A binder for this site on a bacterial partition protein must cover nonpolar side chains while accommodating the charges beside them. Alanine and valines on a target helix lie near a glutamate, and the neighboring strands and loops mix isoleucine, alanine and glycine with more glutamates and an arginine.

Target sequence: MIAFESKAVINPTAFKEVLLVGGVESATIRVADKGLVLVLRIAGEDRILGQYRGGPRYFRSLDGAVSLLIQHGIYQLEADVKGWKPKTLTKKGGELLSGISIEP

The starting design is a helical minibinder of 89 residues: MSEEEKEKIYRLAKEQRKIARERALKGGPEALGKFLRILYENYKKKLKEEGVKEEVSFKEFAKLVKIRFILEGEKEYADKIEEMLKKEQ

Modelled complex:
Amino acid sequence: MIAFESKAVINPTAFKEVLLVGGVESATIRVADKGLVLVLRIAGEDRILGQYRGGPRYFRSLDGAVSLLIQHGIYQLEADVKGWKPKTLTKKGGELLSGISIEP
Amino acid sequence: MSEEEKEKIYRLAKEQRKIARERALKGGPEALGKFLRILYENYKKKLKEEGVKEEVSFKEFAKLVKIRFILEGEKEYADKIEEMLKKEQ
């Protein structure tokens, strides 16, 4: 909700350039309005991984975001999942579990 | 290295990047190469003044300055630094 704009975006080309010199200090997956975003700590500042078209890149799942990090040699990460609704906790996610519930 | 020391290292390198850019704008990217060593000596001095005990080599300093240029979209200057780093072998 908050942090709109002050979140500088790093485009994919620049991201790869920083990776080549070992400049990514840490990676954090965060929840945003359109999905998960990848926040990279670079030279003491946070940047959101962007798209070639511009703007942030959004991931629909933690697996997708983690997969990208693994592809780039990043195996340690943090996730701030406040507000994220995983498949098992979706709006009606209890329907599968309610199959074992007591209601007649 | 402590997070406080990392912050000082990055902040001071960012300050030197601003100076580097100003000098390069006046003399073109070529001026950057001649000035970068002078900036490094000043950077080391400032680190010691702020109590940073970790030594930062010229190569590490130049890499940090290059990263700052990349983050600011100044590709020409970042490429010039990489060019100089290849010659510093």

All structures and outcomes here are computed rather than measured, with each effect inferred by comparing predicted interfaces. Each design alters the parent sequence, meaning the best found so far. Residues belong to the binder unless identified as the target's.

## Design 1: Y10D

Y10, on helix 1, hydrogen bonds to target E25 and rests against target E25, A43 and G44. With aspartate in its place, the design is predicted to be a worse binder. No reliable pose emerges, but losing the ring and setting one acid beside another are plausible causes.

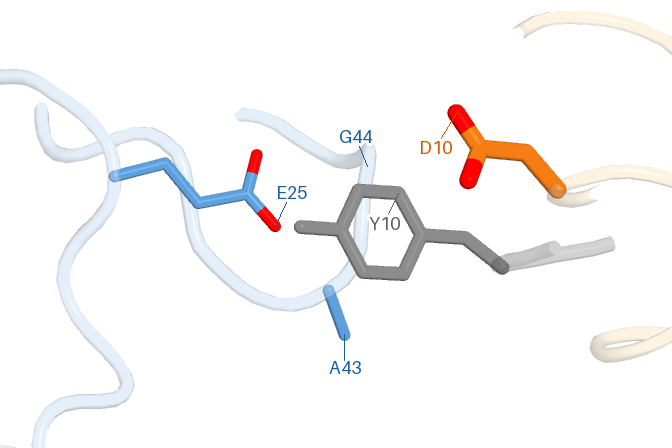
Y10D near target E25, A43 and G44, with the old side chain gray, the new one orange and target residues blue. Here and below, any dashes link polar atoms that lie close in one sampled model; only those that persist from model to model count as bonds in the text.

## Design 2: R68F

R68, on helix 3, forms a salt bridge with target E45 but lies near the positive target R47. Following R68F, predicted affinity increases. The phenylalanine lies against target A43, so nonpolar contact and relief from repulsion probably outweigh the lost salt bridge. R68F is carried forward.

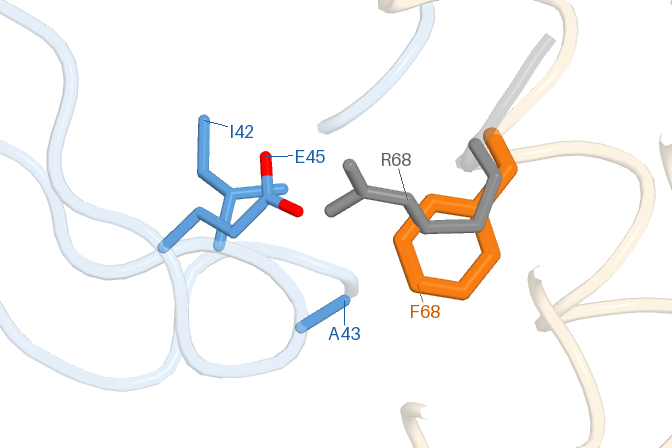
R68F beside target I42, A43 and E45.

## Design 3: K14R, K63R, L64Q, K66T

K14, on helix 1, pairs with target E45. On helix 3, K66 rests on target V21, while K63 and L64 graze target V21 and A43, respectively. Judged against the parent sequence, this variant's modelled hold is looser.

R14 keeps the salt bridge and R63 hydrogen bonds to the backbone of target G22, but Q64 has no stable contact and T66 only brushes target V21. The binder shifts, losing the packing of Y10 on target E25 and the salt bridge from K75 to target E17. These losses may explain the result, though no single change can be blamed.

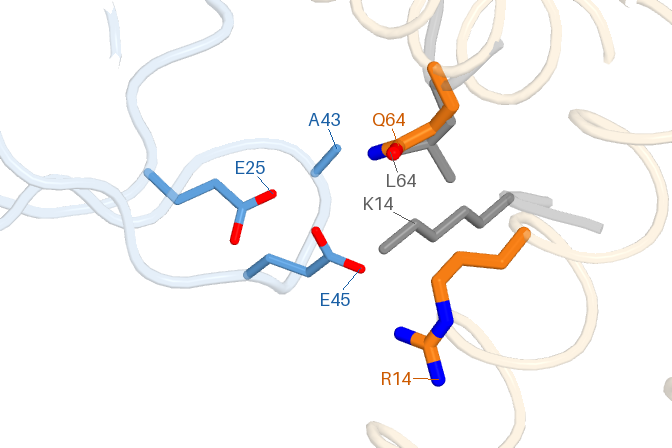
K14R and L64Q near target E25, A43 and E45, with the old binder overlaid on the new pose.

## Design 4: Y10D

With F68 present, Y10 still contacts target E25, A43 and G44. Changing it to aspartate is predicted to weaken binding. D10 touches target A43 but sits near the like charge of target E25. K6 gains a salt bridge to that glutamate, apparently too little to compensate.

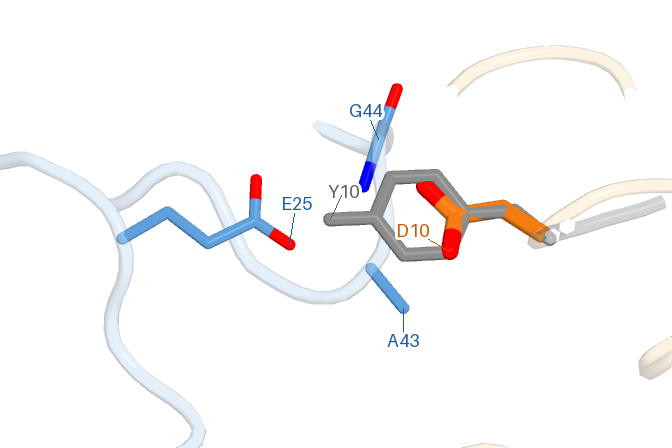
Y10D beside target E25, A43 and G44.

## Design 5: Y10K, K63V, I67M, I70V

Besides Y10 at target E25, these changes replace three residues facing the target helix: K63 grazes target V21, I67 packs against it, and I70 covers target A14, E17 and V18. The prediction is a far worse binder, with no dependable pose. Lysine could in principle pair with target E25, but disturbed packing at several positions may outweigh any such benefit.

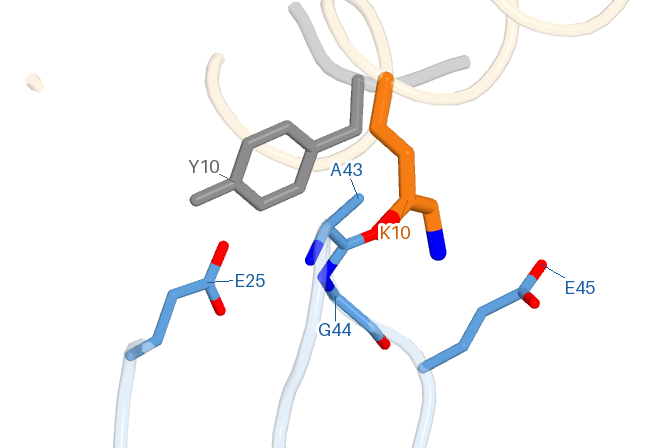
Y10K near target E25, A43, G44 and E45.

## Design 6: L71Y

L71, on helix 3, nestles against target I42 and R47. Following L71Y, computed affinity falls steeply. The binder cannot be placed with confidence, which suggests that a space suited to leucine does not accept a larger ring with a polar tip.

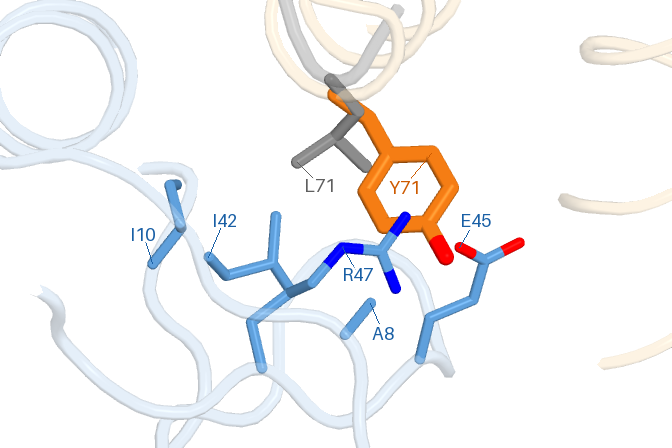
L71Y overlaid on the earlier pose, with target A8, I10, I42, E45 and R47.

## Design 7: Y10W

Tryptophan keeps an aromatic ring where Y10 meets target E25, A43 and G44. Relative to the parent sequence, the predicted hold is far looser, and the pose is uncertain. Aromatic character alone seems insufficient, perhaps because the bulkier indole cannot reproduce tyrosine's fit and hydrogen bond.

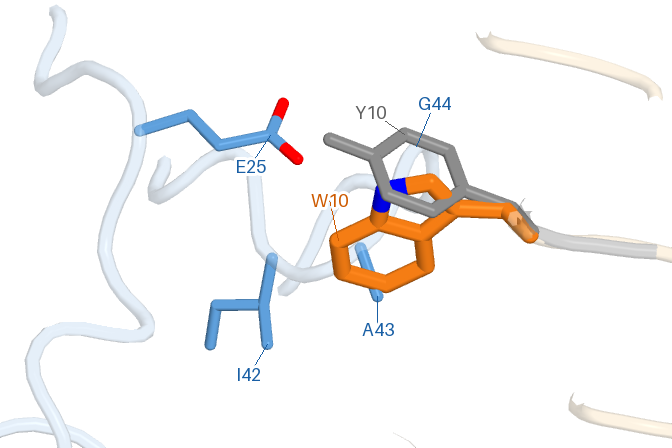
Y10W overlaid on the earlier pose, with target E25, I42, A43 and G44.

## Design 8: Y10E

Glutamate replaces the tyrosine that hydrogen bonds to target E25. This change is expected to weaken binding greatly. There is no trustworthy pose to inspect, but lost ring packing and repulsion between acids are again likely contributors.

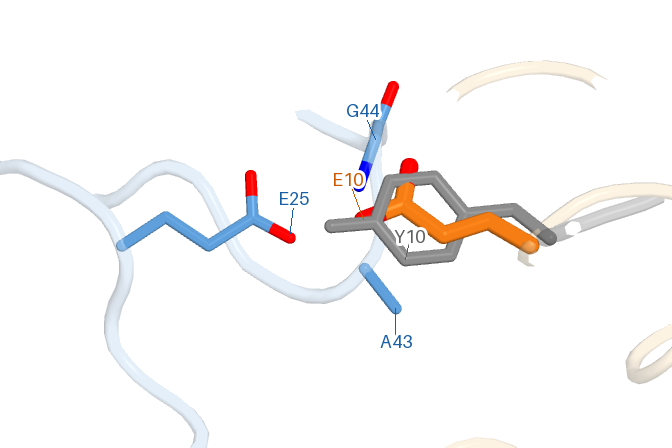
Y10E near target E25, A43 and G44.

## Design 9: L25K

L25, on helix 1, makes no lasting contact with the target. With lysine there, the design is predicted to be a better binder. K25 makes no such contact either, so the interface does not explain the gain. L25K joins R68F in the parent sequence.

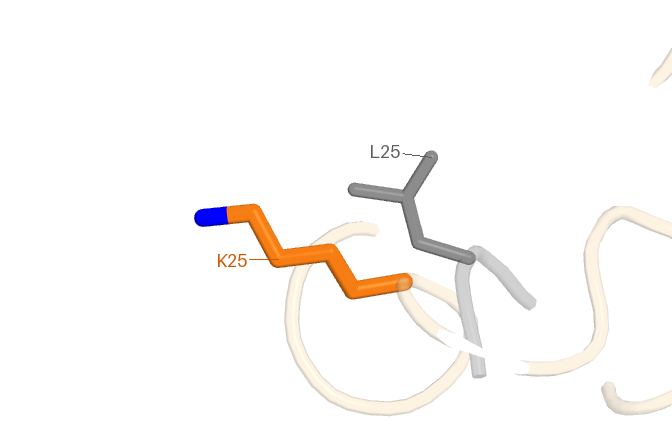
L25K, with no target residue close enough to show.

## Design 10: Y10D

Aspartate now replaces Y10 in the sequence carrying K25 and F68, where the ring still meets target E25, A43 and G44. Predicted affinity decreases sharply. As in design 4, D10 touches target A43 and approaches target E25, which gains a salt bridge from K6. The same tradeoff probably applies, although these contacts do not explain its greater cost.

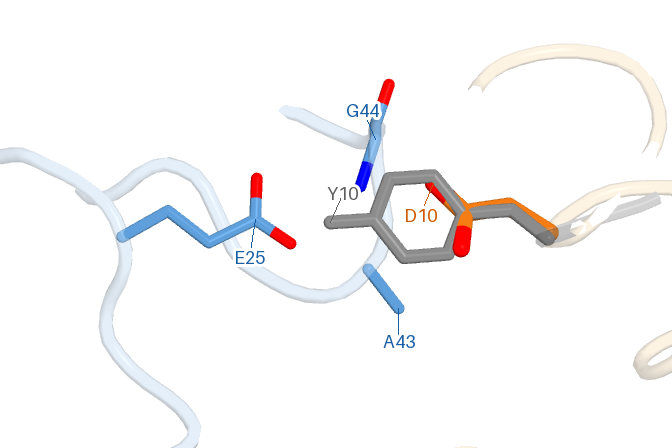
Y10D with target E25, A43 and G44.

## Design 11: Y10D, Q16E, K63R, A78F

Y10 has its usual contacts around target E25, and K63 brushes target V21. Q16 on helix 1 and A78 on helix 4 have no stable target partners. Judged against the parent sequence, the variant's modelled hold is firmer.

R63 hydrogen bonds to the backbone of target V21 and G22. D10 remains near target E25, which pairs with K6, but now adds a hydrogen bond to the backbone of target G44 while touching target A43. E16 and F78 make no persistent contact. The backbone bonds may offset the loss of tyrosine, though no change is isolated here. All four are carried forward.

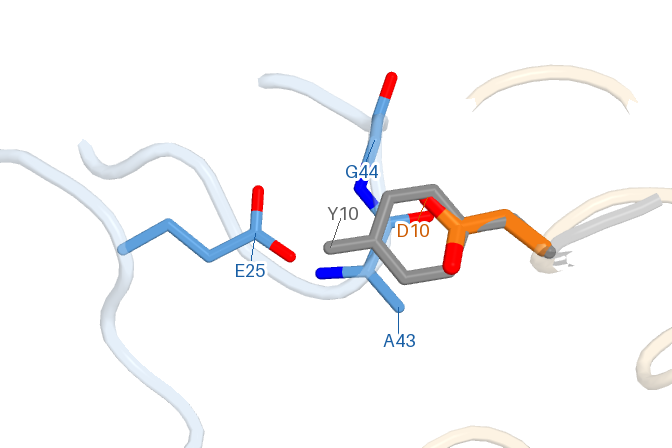
Y10D alongside target E25, A43 and G44.

## Design 12: D10F, K14M, I67V, I70V

D10 contacts target A43 and G44, K14 pairs with target E45, and I67 and I70 cover the target helix. Replacing all four is predicted to give a far worse binder, without a reliable pose. Methionine cannot form the salt bridge and valines offer less nonpolar surface, so both binding helices may lose support.

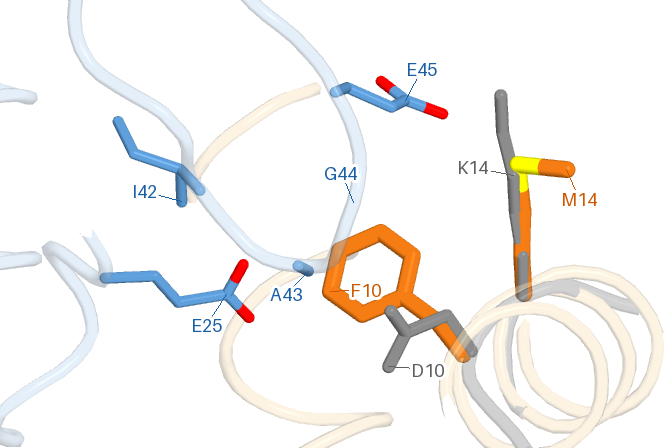
D10F and K14M overlaid on the earlier pose, with target E25, I42, A43, G44 and E45.

## Design 13: D10Y, S57D, R63K, M84S

D10 and R63 both hydrogen bond to the target backbone, whereas S57 in a loop and M84 on helix 4 lack regular target contacts. Together, the changes are predicted to be about neutral.

Y10 regains its hydrogen bond to target E25 and packs against target A43 and G44. Meanwhile K6 loses its salt bridge and K63 only skims target V21 and G22. Gains and losses seem to balance, and the parent sequence is retained.

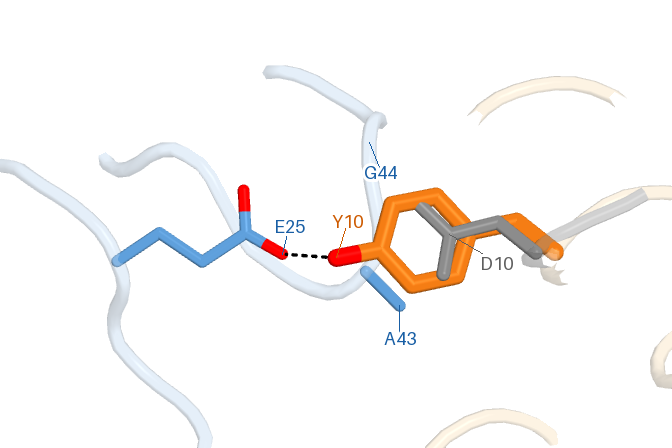
D10Y beside target E25, A43 and G44.

## Design 14: L12F

L12, on helix 1, has no sustained target contact. Following L12F, computed affinity decreases. F12 also lacks a target partner, but F78 replaces K75 against target E17. The larger side chain may act indirectly, by altering how helix 4 sits.

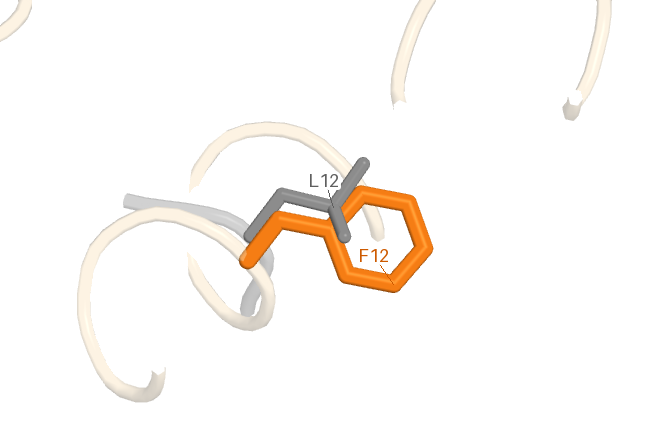
L12F, with no target residue near enough to draw.

## Design 15: D10L, K14Y, I70E, L71E

D10 bonds to target G44 and K14 to target E45, while I70 covers the target helix and L71 meets target I42 and R47. Compared with the parent sequence, the predicted hold is far looser. No convincing pose remains. Burying two acids on largely nonpolar surfaces is probably costly, although the helix 1 changes may also contribute.

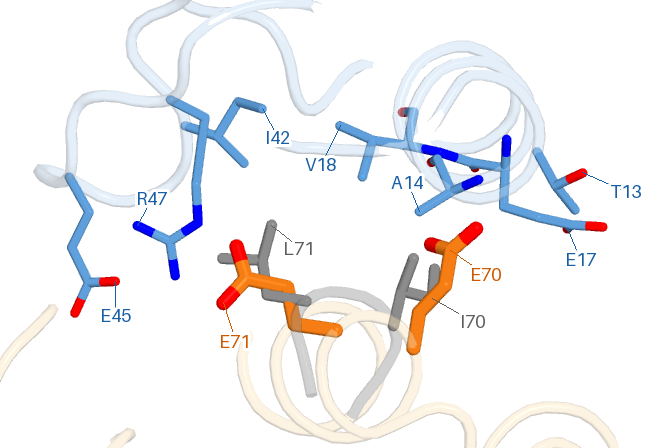
L71E and I70E overlaid on the earlier pose, with target T13, A14, E17, V18, I42, E45 and R47.

## Design 16: P29D

P29 lies in a loop without steady contact with the target. Aspartate there is expected to leave binding about as it is. D29 likewise finds no target partner, consistent with a tolerant position. The change is not kept.

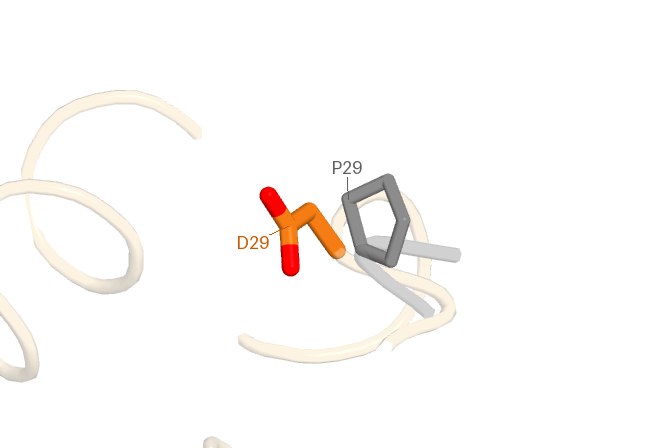
P29D, with no target residue within drawing range.

## Design 17: D10Y, I38L, E41K, R63K

The two residues that bond to the target backbone, D10 and R63, change along with I38 and E41, which sit on helix 2 without stable target contacts. The result is predicted to be a worse binder.

Y10 recovers its original contacts and K63 rests on target V21, while L38 and K41 gain no target partners. K6 loses its salt bridge, and F78 replaces K75 at target E17. That exchange also accompanies the decline in design 14, although its role is unproven.

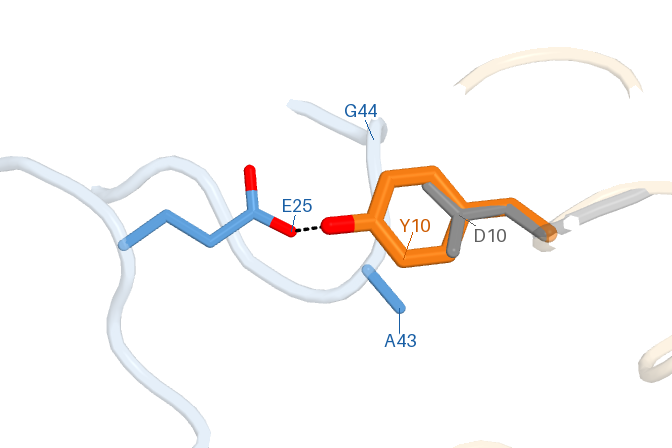
D10Y near target E25, A43 and G44.

## What the predictions favor

Design 11 is the best overall and is predicted to bind far better than the start. It carries Y10D, Q16E, L25K, K63R, R68F and A78F, and its interface is modelled with confidence.

Final sequence: MSEEEKEKIDRLAKEERKIARERAKKGGPEALGKFLRILYENYKKKLKEEGVKEEVSFKEFARLVKIFFILEGEKEYFDKIEEMLKKEQ

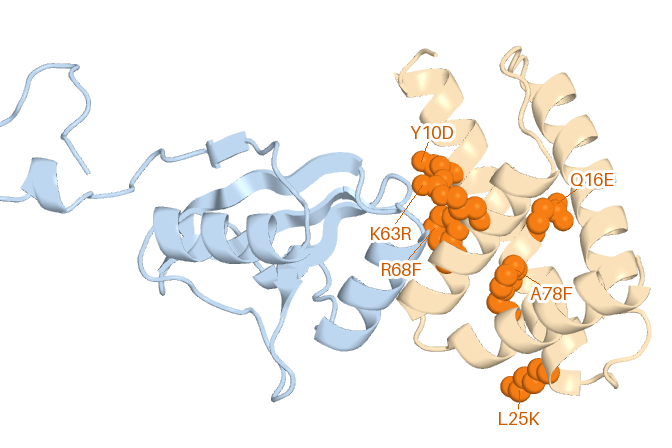
The final complex, with the target pale blue, the binder pale orange and side chains that differ from the start as orange spheres.

The predictions favor a nonpolar face on helix 3: I67 against target V21, F68 against target A43, I70 across target A14, E17 and V18, and L71 against target I42 and R47. At its edges, R63 bonds to the backbone of target V21 and G22, K66 rests on target V21, and K75 on helix 4 meets target E17.

Helix 1 supplies complementary charges, with K6 pairing to target E25 and K14 to target E45. Position 10 depends on context. Tyrosine is favored over every single replacement tried, and aspartate comes out ahead only together with E16, R63 and F78. Lysine is favored over leucine at binder position 25, for reasons the contacts do not reveal.

The predictions argue against tryptophan or glutamate at binder position 10, phenylalanine at 12, arginine at 68 and tyrosine at 71. On the less direct evidence of combined changes, they also disfavor shrinking the nonpolar side chains of helix 3 or replacing them with acids.